The target is a NADAR domain-containing protein from Novispirillaceae.

Target sequence: MSAGAEAGAAPAVIDDFAGDYFWLSNFFPSPVEMDGALYITMENAFQAAKTLDPAARTAFETCGPDEAKMRGMAVTLRPDWEDVKVPVMEALLREKFAIPALARRLKATGTAEIVNRNVFGDTFWGITKGQGRNELGKALMRVRAGV

Starting binder sequence: MSERAYRILLSLMQELEEFLKRQDLSPEVRKAVKKIFEKFIEFLADDPDPLSVFGSEEFIESVYEDVEELSGLLSEDDLRELLEIFESGRRRAA

Modelled complex:
Amino acid sequence: MSAGAEAGAAPAVIDDFAGDYFWLSNFFPSPVEMDGALYITMENAFQAAKTLDPAARTAFETCGPDEAKMRGMAVTLRPDWEDVKVPVMEALLREKFAIPALARRLKATGTAEIVNRNVFGDTFWGITKGQGRNELGKALMRVRAGV
Amino acid sequence: MSERAYRILLSLMQELEEFLKRQDLSPEVRKAVKKIFEKFIEFLADDPDPLSVFGSEEFIESVYEDVEELSGLLSEDDLRELLEIFESGRRRAA
Repeated sequence: MSAGAEAGAAPAVIDDFAGDYFWLSNFFPSPVEMDGALYITMENAFQAAKTLDPAARTAFETCGPDEAKMRGMAVTLRPDWEDVKVPVMEALLREKFAIPALARRLKATGTAEIVNRNVFGDTFWGITKGQGRNELGKALMRVRAGV
Repeated sequence: MSERAYRILLSLMQELEEFLKRQDLSPEVRKAVKKIFEKFIEFLADDPDPLSVFGSEEFIESVYEDVEELSGLLSEDDLRELLEIFESGRRRAA
């Protein structure tokens, strides 16, 4: 049995991407390069990745991330989307977290469980009402292992 | 981050990306402007008040130095346009 001194580490679970951990959110302002184009947030890049058509992707380069999410609902999905969406998310996160300050913040979360909690019913990328796969949180934790 | 600060930051990033869409920019210029993007994010990640970055002499001098290095690669008008993006953000943050 060990007596714990308070560590300066993150909490055991990080499940709120507002406030102090907003930099974990795909809406955080961070340049992300994909296939030779620059996007102003992860959300913009990820939604653009749903199509392979370069002309269609240009609509995601300079819009706000809420608009990118809306436009992503209307794209004609690339035929392999369900097969590639997790590796695509992870590759884009590796680009975001190559920025040194963000890499340091991610490393500082130590072994904390990262949970993409949401109220919008996203049970693939997150957890809503205690249910979901948390694939964004899992991808973030995999990226953390390499920082 | 406050809603006001977030909107100013998004607007700045949108303007910088719009500048980068110019078809007459060399790969060297594109890389340098992307580096300025990353430097801005670096300061934001370290500062709990992102609008205070515009008040940082270190950040402002660093941006001007990076833009000055482009003087052999960009016209005087293009350099002024790039600086105006940052100056506009500073005025909005003030």

All structures and binding effects described here are computed predictions, not experimental measurements.

Carrying I41A, the binder is predicted to attach to the target more firmly than the starting design does. In the binder's second helix, I41 lies against target S30, P31, I99 and L102, whereas alanine reaches only S30. Its neighbours make up ground: binder E42 now meets target I99, L44 meets F28, and A45 meets L102, although binder M13 loses S30 and P31. The smaller side chain may let the helix settle more snugly. This variant becomes the current lead.

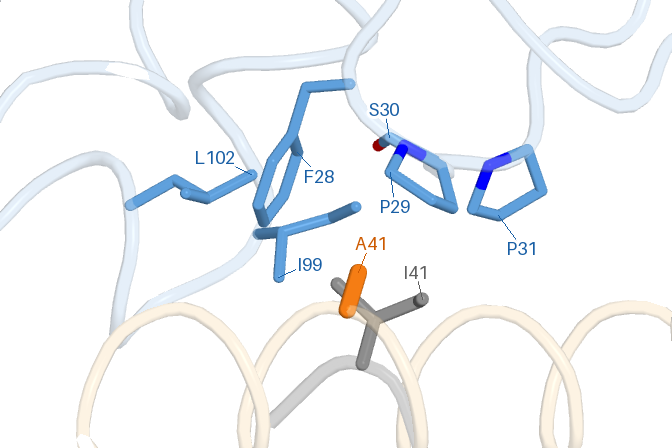
I41A with the old side chain in gray, the new one in orange, and target residues including S30, P31, I99 and L102 in blue. Each close-up shows one of several predicted models, with close polar atoms joined by dashes; the text goes by what most predictions agree on, which may be fewer bonds.

The E42R/A45V variant's predicted affinity, compared with that of the current lead, is far lower. In the lead, these second-helix residues touch target I99, A101 and L102, and the backbone of binder A45 hydrogen-bonds to target R105. The variant cannot be placed reliably on the target, so its contacts are unknown. The charge reversal, the branched valine or both could be responsible.

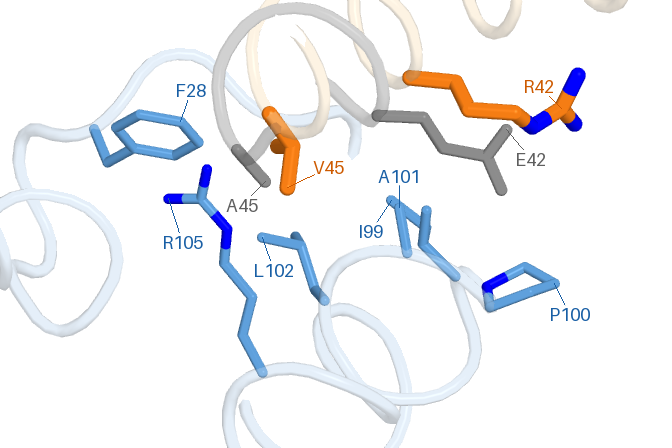
E42R/A45V, shown with target I99, A101, L102 and R105.

A45M alone is a probable impairment to modelled binding. Methionine keeps alanine's contact with target L102 and the backbone hydrogen bond to R105, and adds target W23, F28 and A101. Binder E42, however, loses target I99. More contacts need not mean a better fit, and the extra bulk may disturb how the helix sits.

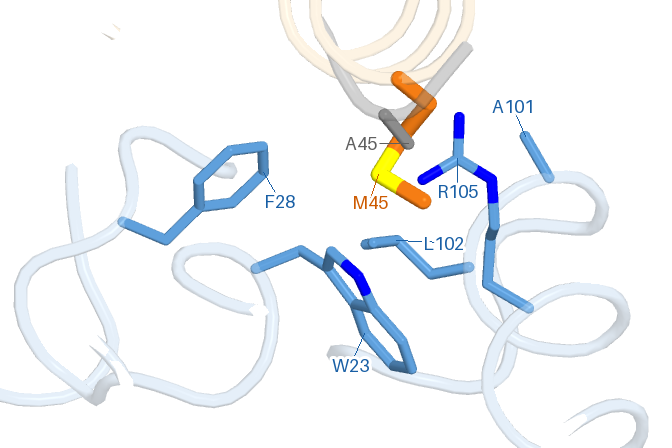
A45M among target W23, F28, A101, L102 and R105.

With M13W, the binder is expected to hold the target less firmly. M13, in the first helix, rests on target P29 and I40. Tryptophan keeps I40 but trades P29 for P31. The effects spread along the helix, as binder Y6 leaves target F22 and P29 for P65, and binder E17 loses target T62. The rigid ring seems too large for a space that suits flexible methionine.

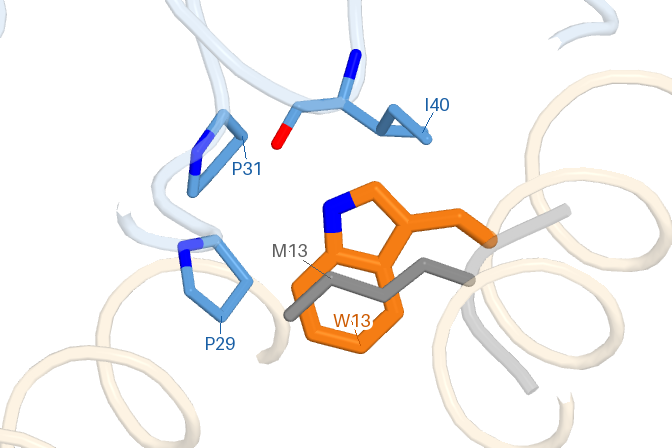
M13W beside target P29, P31 and I40.

The computed affinity of the Y6R variant is far below the current lead's. This first-helix tyrosine lies against target F22 and P29 and hydrogen-bonds to the backbone of target F27. Arginine retains only the F22 contact. Tyrosine probably suits the site because it combines a flat ring, good against aromatic and proline surfaces, with a well-placed hydroxyl.

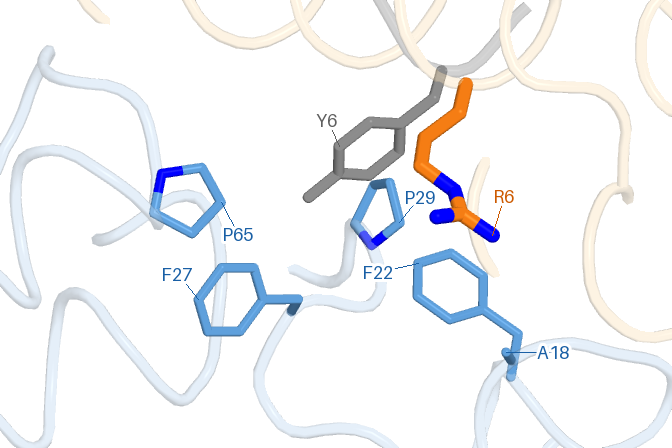
Y6R with target F22, F27, P29 and P65.

For F37L, the prediction is a probable improvement. From the second helix, F37 spans target P31, L38 and I40, while leucine touches just P31. Elsewhere, binder M13 regains target S30, and binder R7 forms a salt bridge with target D66. Trimming the side chain while keeping it hydrophobic may give the first helix room to fit better. F37L joins I41A in the current lead.

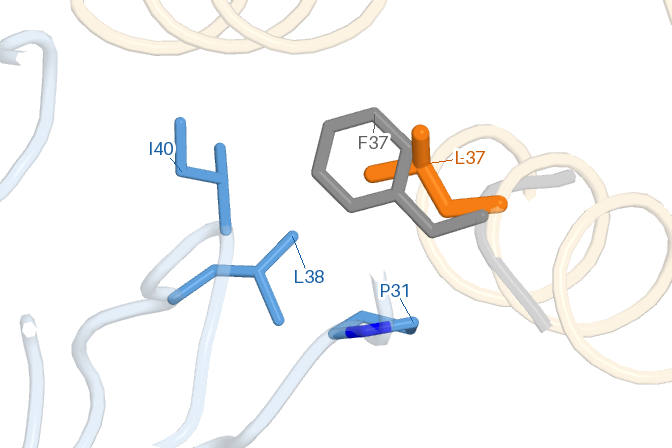
F37L next to target P31, L38 and I40.

Carrying A45M on this new background, the binder is predicted to attach far less firmly. Methionine again reaches target W23 and F28 while keeping L102 and the backbone bond to R105, but the bridge from binder R7 to target D66 disappears. A setback on both backgrounds suggests that position 45 has little room for a long side chain.

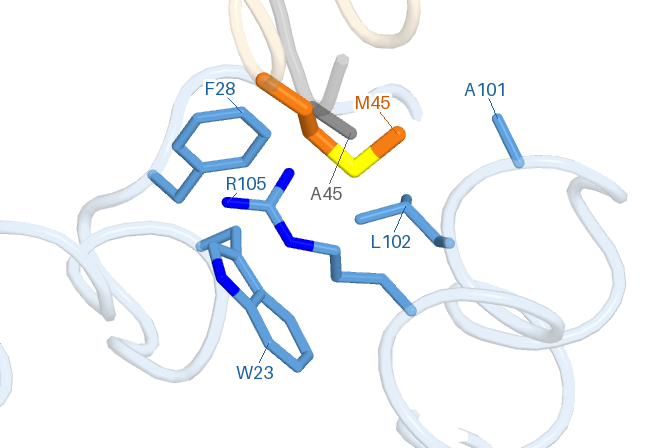
A45M with target W23, F28, L102 and R105.

The M1L/E42Y variant's modelled affinity appears much lower than the current lead's. At the binder's N-terminus, leucine touches target F22 just as methionine does. At binder position 42, tyrosine keeps target A101 but exchanges I99 for P100. That shift makes E42Y the more obvious suspect, though the two edits cannot be separated here.

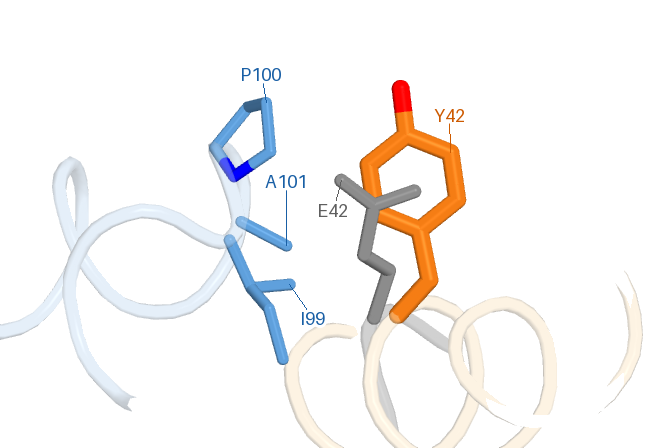
E42Y near target I99, P100 and A101.

E17N/E38S is a probable gain in predicted binding. In the first helix, E17 touches target L38, E61 and T62, which puts its negative charge close to that of E61. Neutral asparagine stays against L38 and hydrogen-bonds to the backbones of target L38 and E61. In the second helix, binder E38 rests on target I99, whereas serine only grazes I99 and P31. Relief of charge repulsion is a plausible explanation, but neither edit is tested alone. Both pass into the current lead.

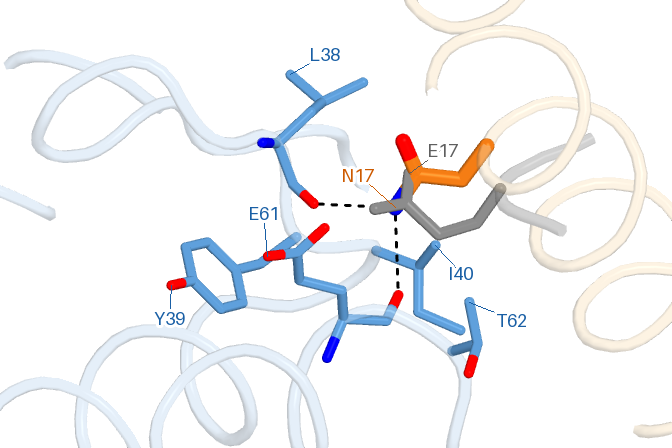
E17N with target L38, I40, E61 and T62.

With F43E, the binder is expected to attach about as firmly as before. Neither phenylalanine nor glutamate makes lasting contact with the target from this second-helix position, which probably explains why so drastic a chemical change matters so little. The current lead keeps F43.

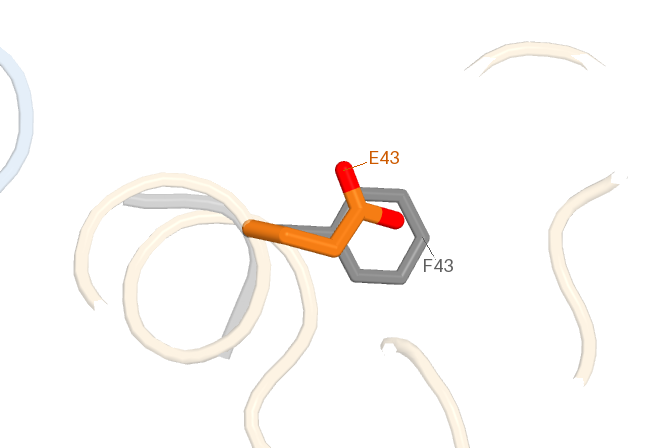
F43E, with no target residue near enough to draw.

Compared with the current lead, the E42L variant has far lower predicted affinity. Glutamate lies along target I99 and A101, but leucine touches only A101. Tyrosine at this position also loses I99, so glutamate's shape or charge may matter, although the small change in contacts does not fully explain so large a drop.

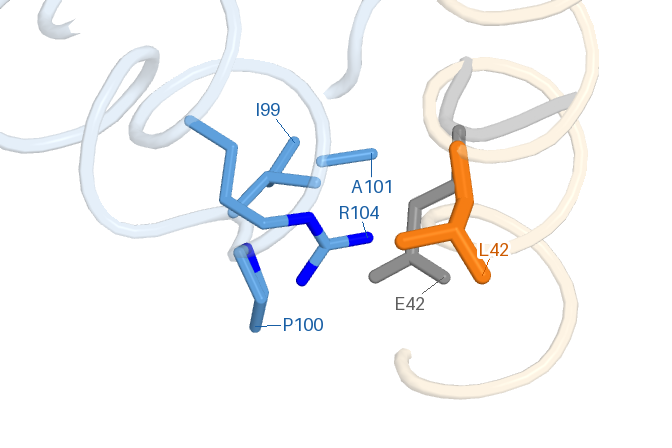
E42L alongside target I99, P100, A101 and R104.

P48E is computed to be a probable impairment. This proline, in a binder loop, only brushes target G19 and D20, and glutamate finds no steady partner. Binder K34 and S38 gain contacts with target L38 and I99, respectively, while binder R7 loses its bridge to target D66. Proline may help hold the loop's shape, or an acid may be unwelcome near D20; the contacts do not settle it.

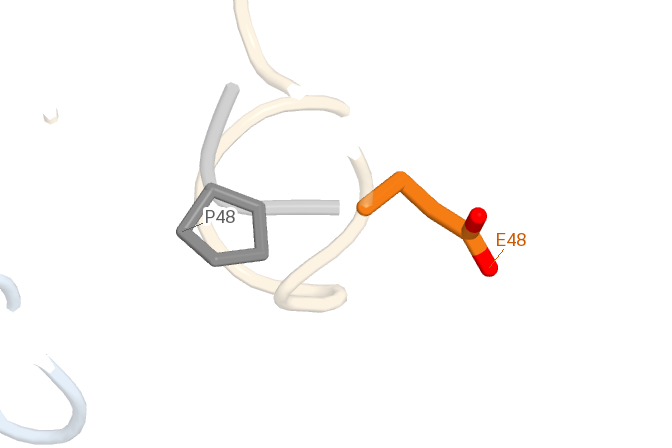
P48E, with the old binder laid onto the new pose and no target residue close enough to show.

Carrying L44K, the binder is predicted to grip the target far less firmly. From the second helix, L44 covers target F28 and P29. Lysine leaves both and merely skims target R105. Binder A41 picks up target I99, and binder R7 again parts from target D66. The likely cost is that a charged side chain abandons a nonpolar patch that leucine covers well.

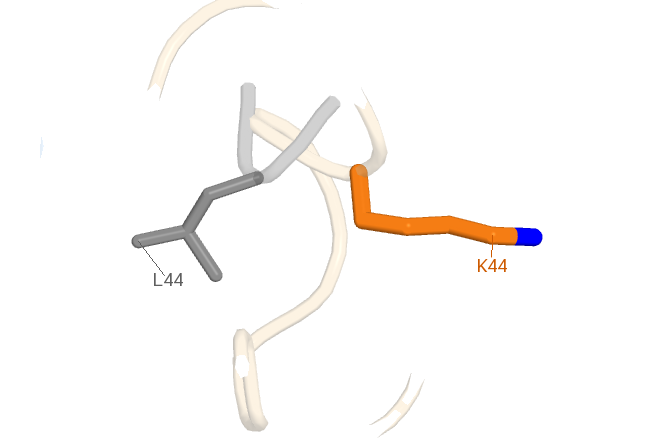
L44K, with the old binder superimposed on the new pose and no target residue within drawing range.

The A41V variant's computed affinity is much lower than the current lead's. Valine exchanges target S30 for P31, I99 and L102, all partners of the original isoleucine. Some contacts appear elsewhere, including a salt bridge from binder D46 to target R104. However, binder R7 and K21 lose their bridges to target D66 and E61, and binder Q14 loses its hydrogen bond to target C63. Since both valine and isoleucine fare worse than alanine, a branched side chain here probably props the binder out of position.

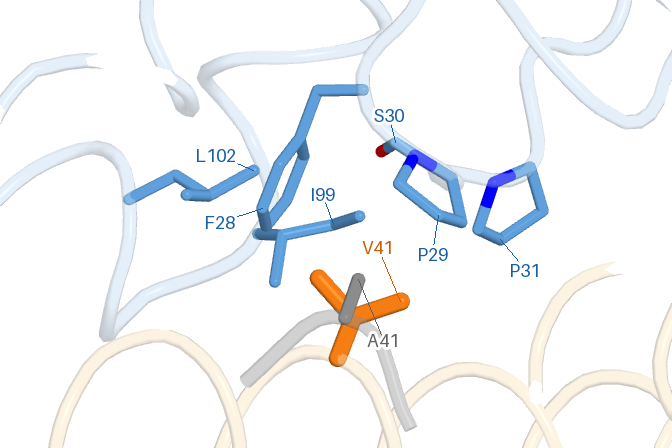
A41V amid target S30, P31, I99 and L102.

Q14L is a probable improvement in modelled binding. In the first helix, glutamine touches target I40 and T62 and hydrogen-bonds to the backbones of T62 and C63. Leucine gives up those bonds but nestles against all three residues. Binder K21 now lies against target E61, and binder K34 and L37 against target L38. Nonpolar packing may be worth more here than hydrogen bonds that water could also supply. The bridge from binder R7 to target D66 is lost here too, so it seems dispensable. Q14L enters the current lead.

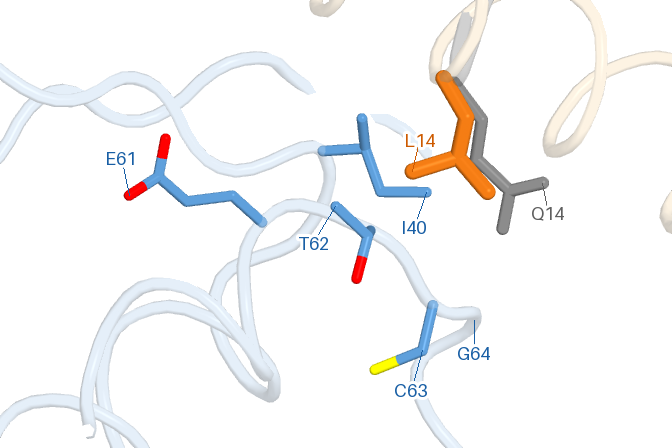
Q14L with target I40, E61, T62 and C63.

With L44H, the binder is expected to attach less firmly. Histidine keeps leucine's contacts with target F28 and P29 and adds a hydrogen bond to the P29 backbone. Binder D46 gains a bridge to target R104, while binder P48 loses target G19. Taken with L44K, this suggests that the patch prefers a nonpolar partner, even when a polar one finds a hydrogen bond. L44 stays.

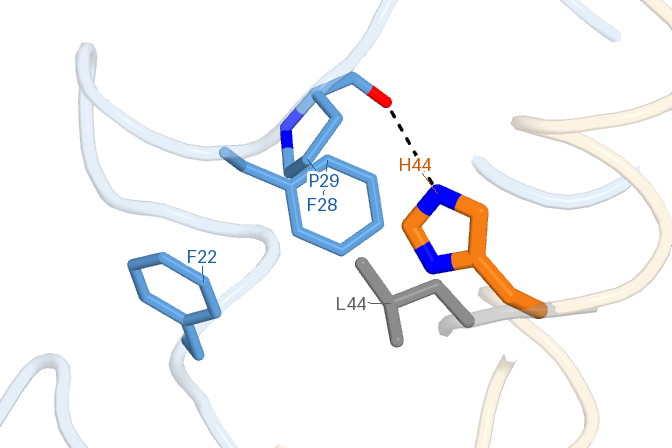
L44H beside target F22, F28 and P29.

The best design overall carries Q14L/E17N/F37L/E38S/I41A. It is predicted to bind far better than the starting design, and its interface is modelled with confidence.

Final binder sequence: MSERAYRILLSLMLELNEFLKRQDLSPEVRKAVKKILSKFAEFLADDPDPLSVFGSEEFIESVYEDVEELSGLLSEDDLRELLEIFESGRRRAA

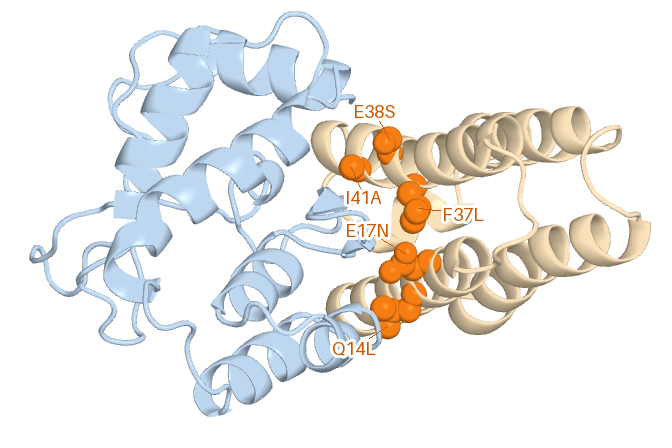
The final complex, with the target in pale blue, the binder in pale orange, and side chains that differ from the start as orange spheres.

The predictions favor a binder that lays two helices over the largely nonpolar target surface around F28, P29, P31, L38 and I40. On the binder's first helix, that means tyrosine at 6 for its ring and hydrogen bond, leucines at 9, 10 and 14, and flexible methionine at 13. Neutral asparagine at 17, near target E61, is favored when paired with serine at binder position 38. On the second helix, the predictions favor leucine at 37 and 44, small alanines at 41 and 45, and glutamate at 42, with proline at 48 in the following loop. Around this core, binder K21, K34 and D46 form modelled salt bridges with target E61, E33 and R105, respectively.

The predictions argue against extra bulk at binder positions 13, 41 and 45, charged or polar side chains at 44, arginine at 6, leucine at 42 and glutamate at 48. Overall, they favor side chains sized to let both helices sit comfortably over those that simply touch more of the target.